Mutations in a minibinder against the Edwardsiella kappa-fimbriae regulatory protein

The target was the kappa-fimbriae regulatory protein from Edwardsiella.

Target sequence: MDKRIPLRSGISHFTAATRKKGRLCSGDLSENQFWLLVEISPISSEKIIDAMWEYLILGHTRKEICERIGVSNGYLSTSLGRLSYIHHIVSCLAGYYKT

Starting binder sequence: MSKEAKELLKRYKKLHKRFKRAAEADMKLVEKYPDEEDEKLEAFLGIAAIIILIAGNFIEARESDDYEKIRKNLDNAEKLLEKLEKKIKEVA

Co-folded model of the target and the binder:
């Protein structure tokens, strides 16, 4: 028996509602957007910021980045998830101020 | 670099480090409750708004060469940071 009802979303309702827009990939952010999102995030390590830049802006693979920069794939994945959440929350806030 | 500039830089770095720690605490709360109810969403949106305001003050301080403006932005960031830390504890 599957207890994940309405469980297509083992993801929270909040996360599921944003799924189509909240997952950042290469090409989703401008360079200025990237730096602004980092500024409002807890992320401050130069290594992980460089790794996220290579992934989101330059389009390099996780494997290339992790081997070259020396960050773990898990740390990169968690950091990208954090930046994606922040991008989503900013989008939610922006809806309140559109005129 | 003047004495005042060195003191402002030291204050900036200390406050910015404190801000990143608070942002980490917020993110850990978010990660602890991945299936959010609607009432928790409002709390997290309020916290995010404060974080954005703090970051804005740090950006303006960093881009200014006017010591009074830098000091004013750091004062604002500190007050907002105290509010942020309190709100995080209320949600925790």
């Amino acid at each position: 028996m599957d207890k994940r009802i309405p469980l297509r979303s083992g993801i929270s309702h909040f996360t599921a509602a944003t799924r189509k827009k909240g997952r950042l990939c290469s090409g989703d952010l401008s360079e200025n957007q990237f730096w602004l999102l980092v500024e409002i995030s807890p992320i401050s390590s130069e290594k992980i910021i460089d790794a996220m830049w290579e992934y989101l802006i330059l389009g390099h693979t996780r494997k290339e980045i992790c081997e070259r920069i020396g960050v773990s794939n898990g740390y990169l994945s968690t950091s990208l998830g954090r930046l994606s959440y922040i991008h989503h929350i900013v989008s939610c806030l922006a809806g309140y101020y559109k005129t | 670099m003047s004495k005042e500039a060195k003191e402002l830089l030291k204050r900036y770095k200390k406050l910015h480090k404190r801000f990143k720690r608070a942002a980490e605490a917020d993110m850990k709360l978010v990660e602890k409750y991945p299936d959010e109810e609607d009432e928790k969403l409002e709390a997290f949106l309020g916290i995010a708004a404060i974080i954005i305001l703090i970051a804005g003050n740090f950006i303006e301080a960093r881009e200014s060469d006017d010591y009074e403006k830098i000091r004013k932005n750091l004062d604002n960031a500190e007050k907002l940071l105290e509010k942020l830390e309190k709100k995080i504890k209320e949600v925790a």

All structures and binding outcomes described here were computed, not measured.

The first mutant changed binder leucine 41 to phenylalanine and isoleucine 59 to leucine, and its predicted binding was higher than that of the starting design. Both sites lay in the second helix. Leu41 had rested against target Phe14, whereas the new ring only grazed target Ile89 and Cys92, and Leu59 kept the contact with target Glu39. Binder Glu36 also gained packing and a hydrogen bond with target His88. Neither mutation could be credited alone, and both entered the working design.

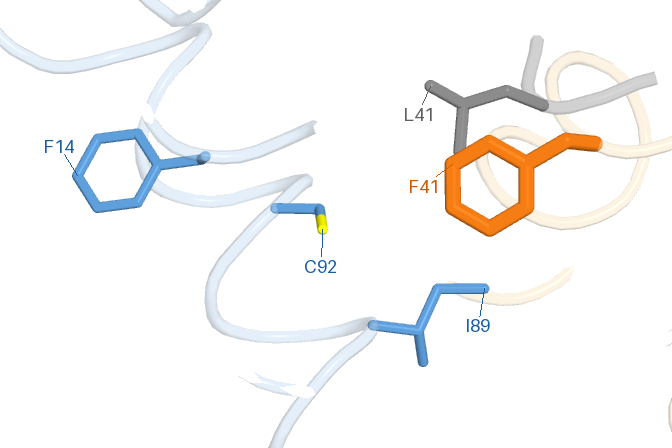
Leucine 41 to phenylalanine, with the old side chain in gray, the new one in orange, and target Phe14, Ile89 and Cys92 in blue. Here and below, any dashes link polar atoms that lie close in one sampled model; the text counts only contacts that most of the models share.

Proline 34 to glutamine, in a binder loop, yielded a tighter predicted binder and was kept. Pro34 had made no steady contact, but the Gln34 backbone hydrogen-bonded to target Thr15. Binder Val30 gained target Phe14, and binder Asp38 reached target Ser12 and the His13 backbone. Meanwhile, binder His16 and Glu36 lost their bonds to target Glu39 and His88, respectively. Removing the rigid proline may have let the loop settle against the target.

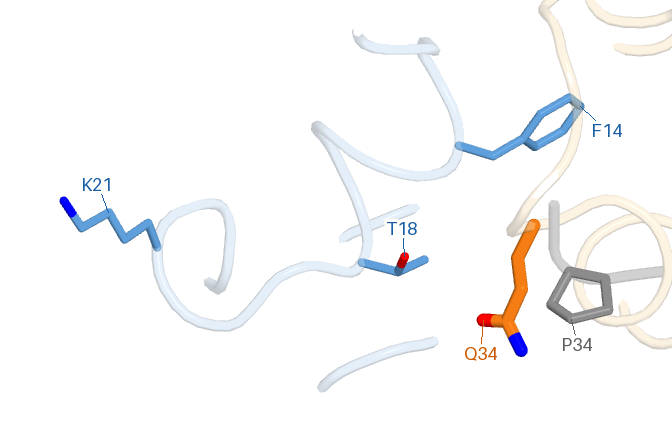
Proline 34 to glutamine, with target Phe14, Thr18 and Lys21.

With glutamate 31 to leucine and alanine 55 to lysine, predicted binding came out far weaker than for the working design, which stayed unchanged. Glu31, in the first helix, had formed a salt bridge with target Arg82, and Ala55, in the second, had brushed target Glu39 and Ile40. The mutant could not be placed reliably, so a lost charge pair and crowding by lysine were only possible explanations.

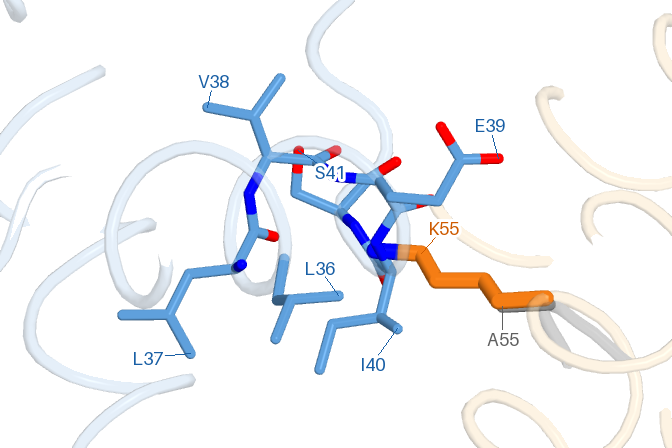
Alanine 55 to lysine, laid onto the earlier design's pose, with target Leu36 through Ser41.

For glutamate 31 to tyrosine alone, predicted binding was far lower. No dependable complex emerged, but a neutral, bulky ring could not have preserved the salt bridge to target Arg82. This suggested that the charge or size of binder Glu31 mattered.

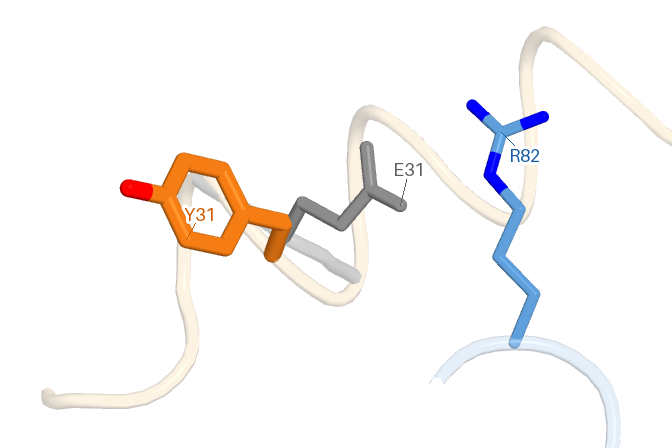
Glutamate 31 to tyrosine, laid onto the earlier design's pose, with target Arg82.

Glutamate 24 to phenylalanine, in the first helix, yielded a looser predicted binder and was dropped. Glu24 had also paired with target Arg82, while the ring lay against target Pro42 instead. Nonpolar packing apparently did not repay the loss of the salt bridge.

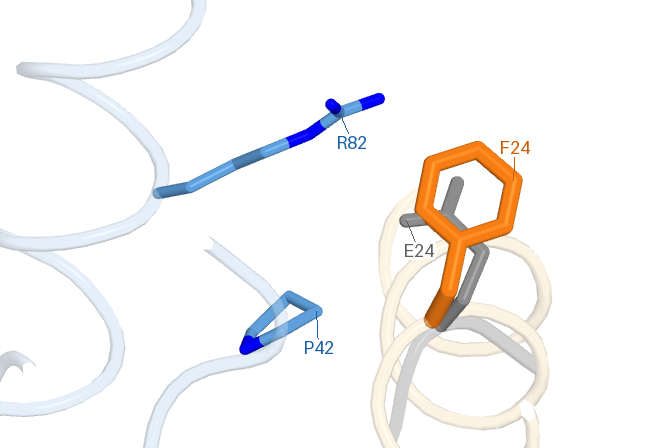
Glutamate 24 to phenylalanine, with target Pro42 and Arg82.

With histidine 16 to tyrosine, modelled binding came out weaker than for the working design. His16, in the first helix, had only skimmed target Glu39, whereas tyrosine packed against it and made a hydrogen bond. Binder Glu24 gained contact with target Pro42, and binder Leu59 lost its packing on target Glu39. These contacts did not clearly explain the decline, and histidine stayed.

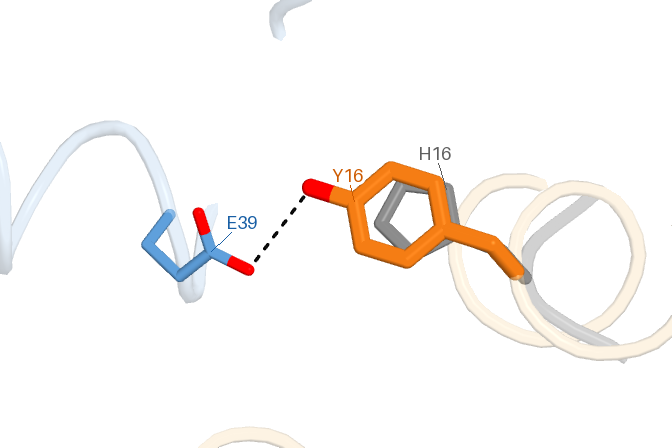
Histidine 16 to tyrosine, with target Glu39.

For phenylalanine 44 to valine with arginine 62 to methionine, both in the second helix, computed binding was far lower. Phe44 had leaned on target Phe14, and Arg62 had formed a salt bridge with target Glu39. The mutant's placement was uncertain, and losing the ring, the charge or both could have been responsible.

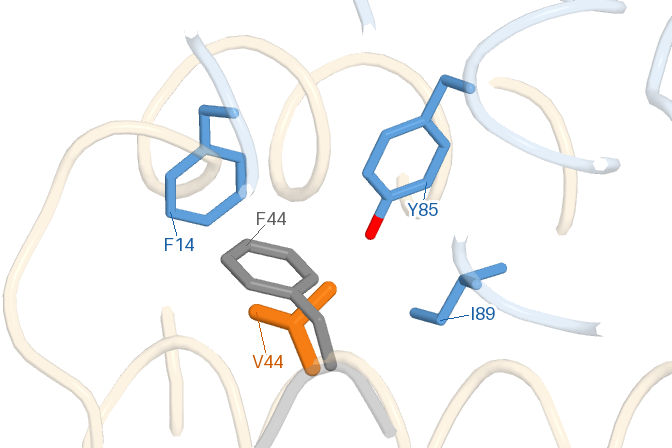
Phenylalanine 44 to valine, laid onto the earlier design's pose, with target Phe14, Tyr85 and Ile89.

Alanine 23 to phenylalanine and methionine 27 to tyrosine yielded a much looser predicted binder. Both first-helix residues had sat against target Pro42, with Met27 also reaching target Arg82, Tyr85 and Ile86. Rigid rings probably overfilled a space suited to a methyl group and a flexible chain, although there was no trustworthy structure to confirm it.

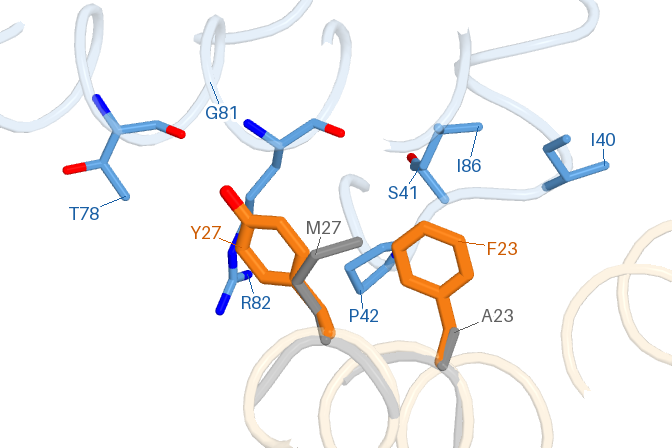
Methionine 27 to tyrosine and alanine 23 to phenylalanine, laid onto the earlier design's pose, with target residues including Pro42, Arg82 and Ile86.

With lysine 20 to glycine and leucine 45 to glycine, predicted binding came out far weaker. Lys20, in the first helix, had hydrogen-bonded to the target backbone at Val38, Glu39, Ser41 and Ile43 while lying against Pro42. Leu45, in the second, had covered a nonpolar patch including target Ile89 and Leu93. The mutant had no well-defined binding mode. Glycine removed both side chains and may also have loosened the helices.

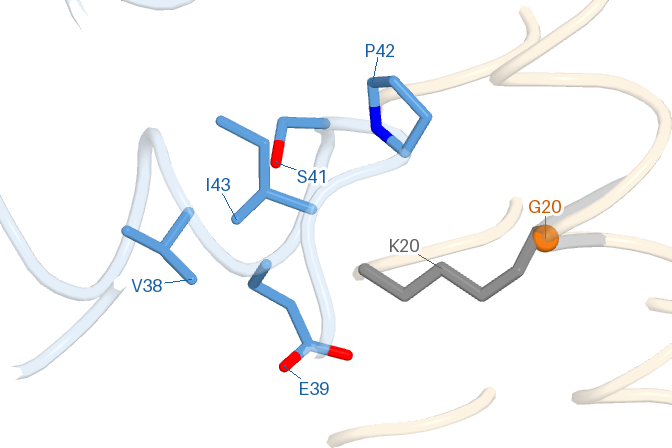
Lysine 20 to glycine, laid onto the earlier design's pose, with target Val38, Glu39, Ser41, Pro42 and Ile43.

For phenylalanine 19 to leucine with glutamate 31 to leucine, expected binding was far lower, and the complex was unresolved. Phe19, in the first helix, had made only glancing contact with target Glu39. Losing the bridge from Glu31 to target Arg82 was a plausible cause, given the tyrosine mutant there, but a role for Phe19 could not be excluded.

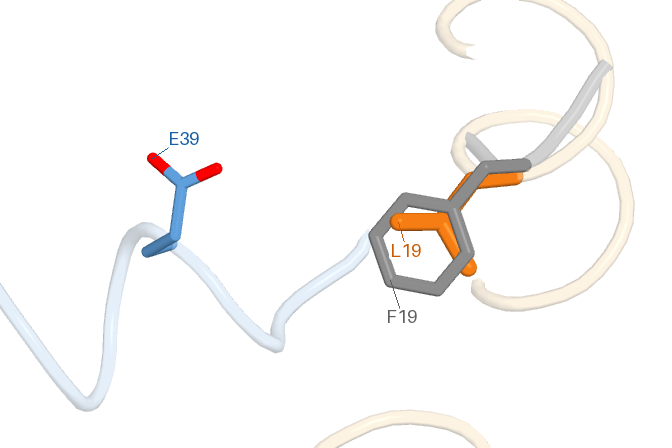
Phenylalanine 19 to leucine, laid onto the earlier design's pose, with target Glu39.

Glutamate 24 to valine and leucine 59 to lysine yielded a far looser predicted binder, whose contacts could not be trusted. Valine removed a charge partner of target Arg82 and generally suits helices poorly. Leu59 had packed against target Glu39, but putting a positive charge at that position did not rescue the pair.

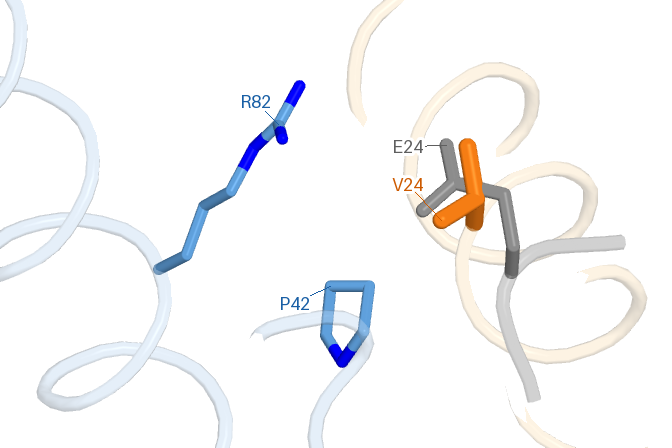
Glutamate 24 to valine, with target Pro42 and Arg82.

With valine 30 to phenylalanine and alanine 49 to tyrosine, modelled binding came out much weaker. Val30, in the first helix, had fitted against target Phe14 and Tyr85, and Ala49, in the second, against target Leu93. No reliable arrangement was found, perhaps because one or both sites lacked room for a ring.

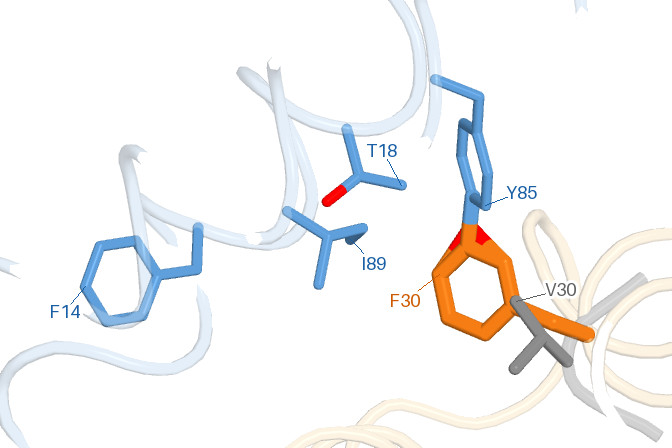
Valine 30 to phenylalanine, with target Phe14, Thr18, Tyr85 and Ile89.

For glutamate 31 to alanine with leucine 45 to alanine, predicted binding was far lower, and the binder's position was left in doubt. Alanine favors helices, so the loss more likely reflected the missing salt bridge to target Arg82, reduced packing around target Ile89 and Leu93, or both.

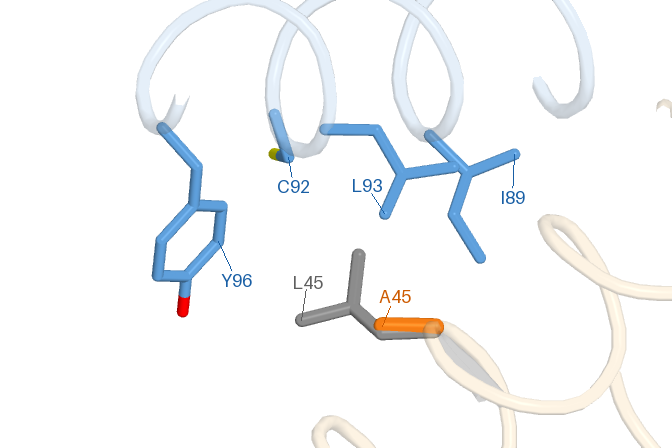
Leucine 45 to alanine, laid onto the earlier design's pose, with target Ile89, Cys92, Leu93 and Tyr96.

Lysine 20 to arginine and glutamate 24 to aspartate yielded a much looser predicted binder, even though both charges were preserved. The broader head of arginine may not have fitted the target backbone around Pro42 as lysine had, and aspartate may have fallen short of target Arg82. Without a dependable structure, neither idea could be checked.

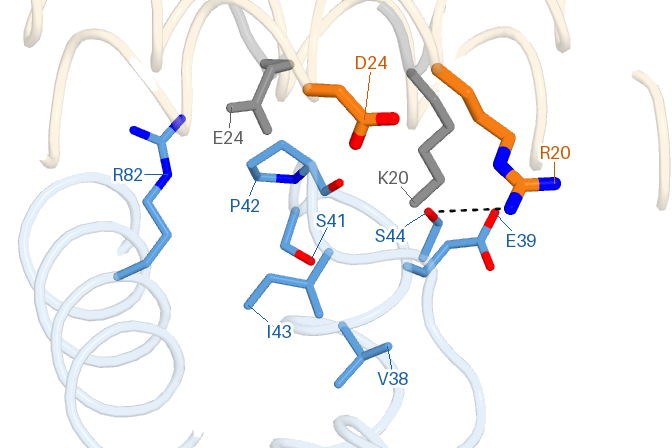
Lysine 20 to arginine and glutamate 24 to aspartate, with target Val38, Glu39, Ser41 through Ser44, and Arg82.

With phenylalanine 44 to methionine alone, computed binding came out far weaker, and no convincing complex formed. Phe44 had packed against target Phe14, and a flexible nonpolar chain was no substitute. The ring's shape probably mattered, either for that contact or for the binder's own fold.

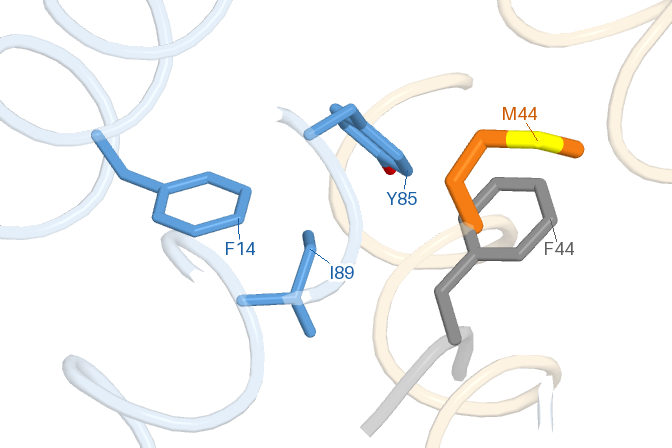
Phenylalanine 44 to methionine, with target Phe14, Tyr85 and Ile89.

For alanine 23 to phenylalanine with glutamate 24 to histidine, predicted binding was far lower. The mutant, which could not be positioned with confidence, added bulk where Ala23 had met target Pro42 and removed an acid paired with target Arg82. Both mutants carrying Phe23 fared badly, consistent with crowding, but that mutation was never tested alone.

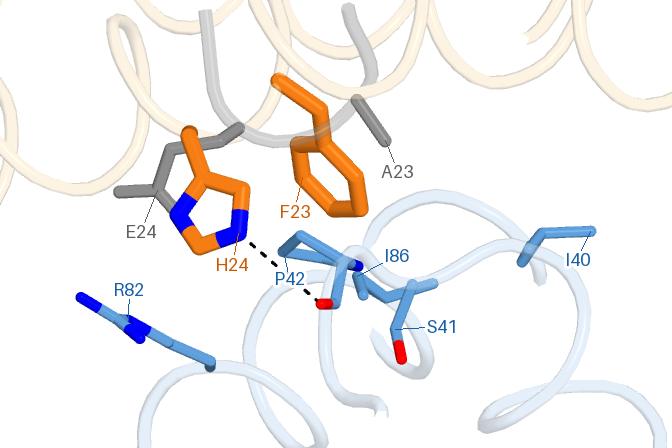
Alanine 23 to phenylalanine and glutamate 24 to histidine, with target Ile40, Ser41, Pro42, Arg82 and Ile86.

Lysine 28 to glutamate and isoleucine 51 to lysine yielded a tighter predicted binder, and both joined the working design. In the second helix, Lys51 kept the packing that isoleucine had made on target Ile40 and added a hydrogen bond to its backbone, a dual role suited to a long carbon chain tipped with an amine. Position 28, in the first helix, only grazed target Arg82 before and after, though an acid there may have eased charge repulsion. Binder His16 regained its bond to target Glu39, and binder Phe19 and Glu24 gained packing on target Ile40 and Pro42, respectively. Binder Ile52 lost its packing on target Ile40, as did binder Leu59 on target Glu39. The gain could not be assigned to either mutation.

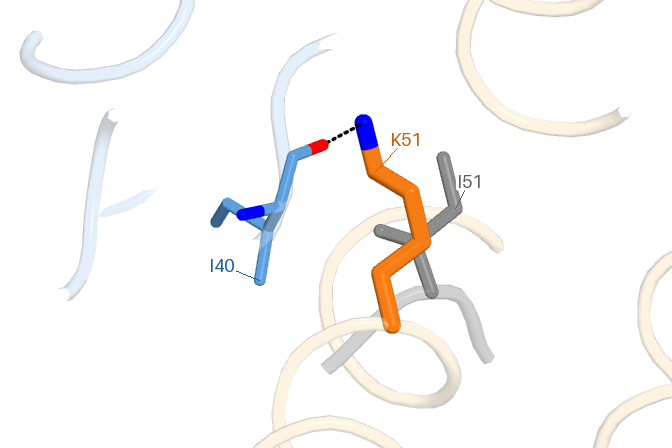
Isoleucine 51 to lysine, with target Ile40.

With phenylalanine 44 to leucine and alanine 48 to arginine, predicted binding came out far weaker than for the new working design. Phe44 had by then only lightly touched target Tyr85 and Ile89, while Ala48, a helical turn away, had sat against target Ile89. The new contacts were uncertain, but losing the ring and forcing a large charged group onto a nonpolar surface could each have hurt.

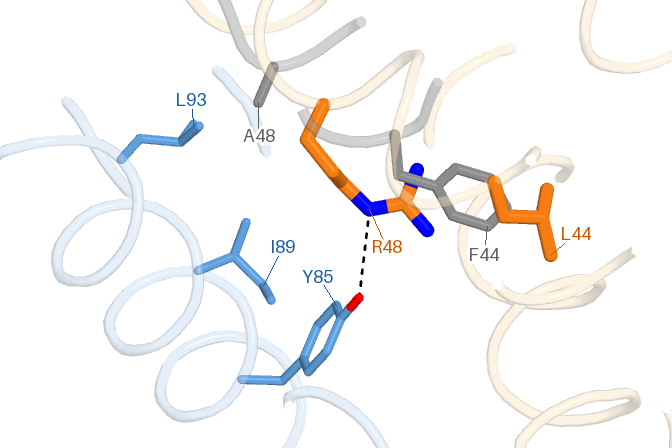
Alanine 48 to arginine and phenylalanine 44 to leucine, with target Tyr85, Ile89 and Leu93.

For phenylalanine 41 to isoleucine with phenylalanine 44 to isoleucine, expected binding was far lower, with no credible placement on the target. In the working design, Phe41 had packed against target His13, Ile89 and Cys92. Since replacing Phe44 alone had already been costly, the share due to Phe41 remained unknown.

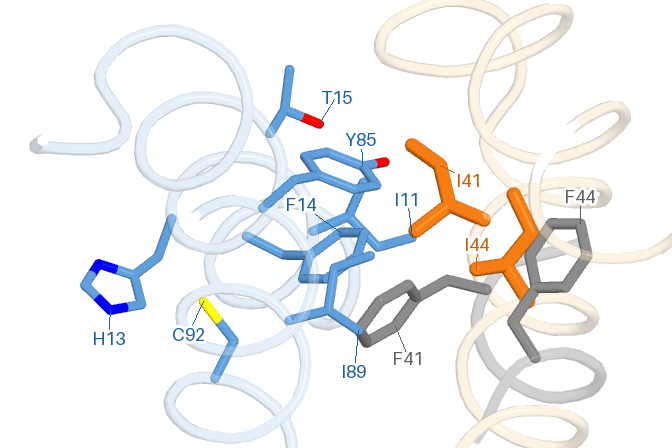
Phenylalanines 41 and 44 to isoleucine, with target residues including His13, Phe14, Tyr85, Ile89 and Cys92.

The best design overall carried lysine 28 to glutamate, proline 34 to glutamine, leucine 41 to phenylalanine, isoleucine 51 to lysine and isoleucine 59 to leucine. Its predicted binding was far stronger than at the start, and its interface was modelled with confidence.

Final binder sequence: MSKEAKELLKRYKKLHKRFKRAAEADMELVEKYQDEEDEKFEAFLGIAAIKILIAGNFLEARESDDYEKIRKNLDNAEKLLEKLEKKIKEVA

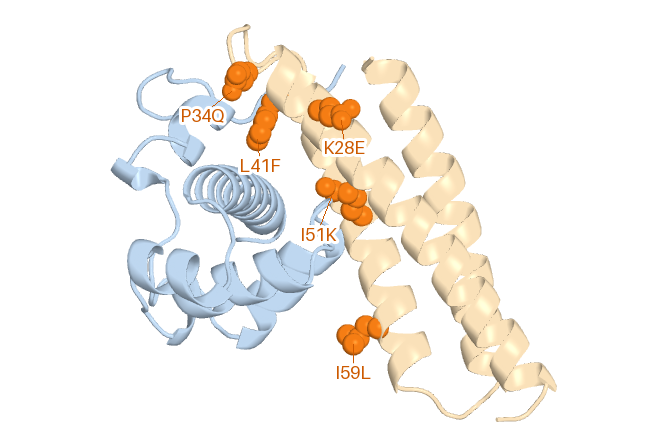
The whole final complex, with the target in pale blue, the binder in pale orange and the side chains that differ from the start as orange spheres.

Along the binder's first helix, the predictions favored lysine at 20 to bond with the target backbone around Pro42, and glutamates at 24 and 31 to pair with target Arg82. A small Ala23 and a flexible Met27 lay against target Pro42, and a compact Val30 met target Phe14 and Tyr85. In the loop, glutamine was preferred to proline at 34 and ended up against target Phe14, with binder Asp38 bonding to the backbone of target His13.

Along the second helix, the predictions favored phenylalanines at 41 and 44, leucine at 45 and alanines at 48 and 49, facing the nonpolar surface around target Ile89, Cys92 and Leu93. Binder Lys51 engaged target Ile40, and binder Arg62 paired with target Glu39. Single mutations supported the choices at binder positions 16, 24, 31, 34 and 44, while the rest depended on contacts and paired mutations. The changes the predictions disfavored were removing the acids paired with target Arg82, replacing binder Phe44 or Lys20 even with similar residues, trimming Leu45, putting tyrosine at 16, and adding bulk where small side chains already met the target.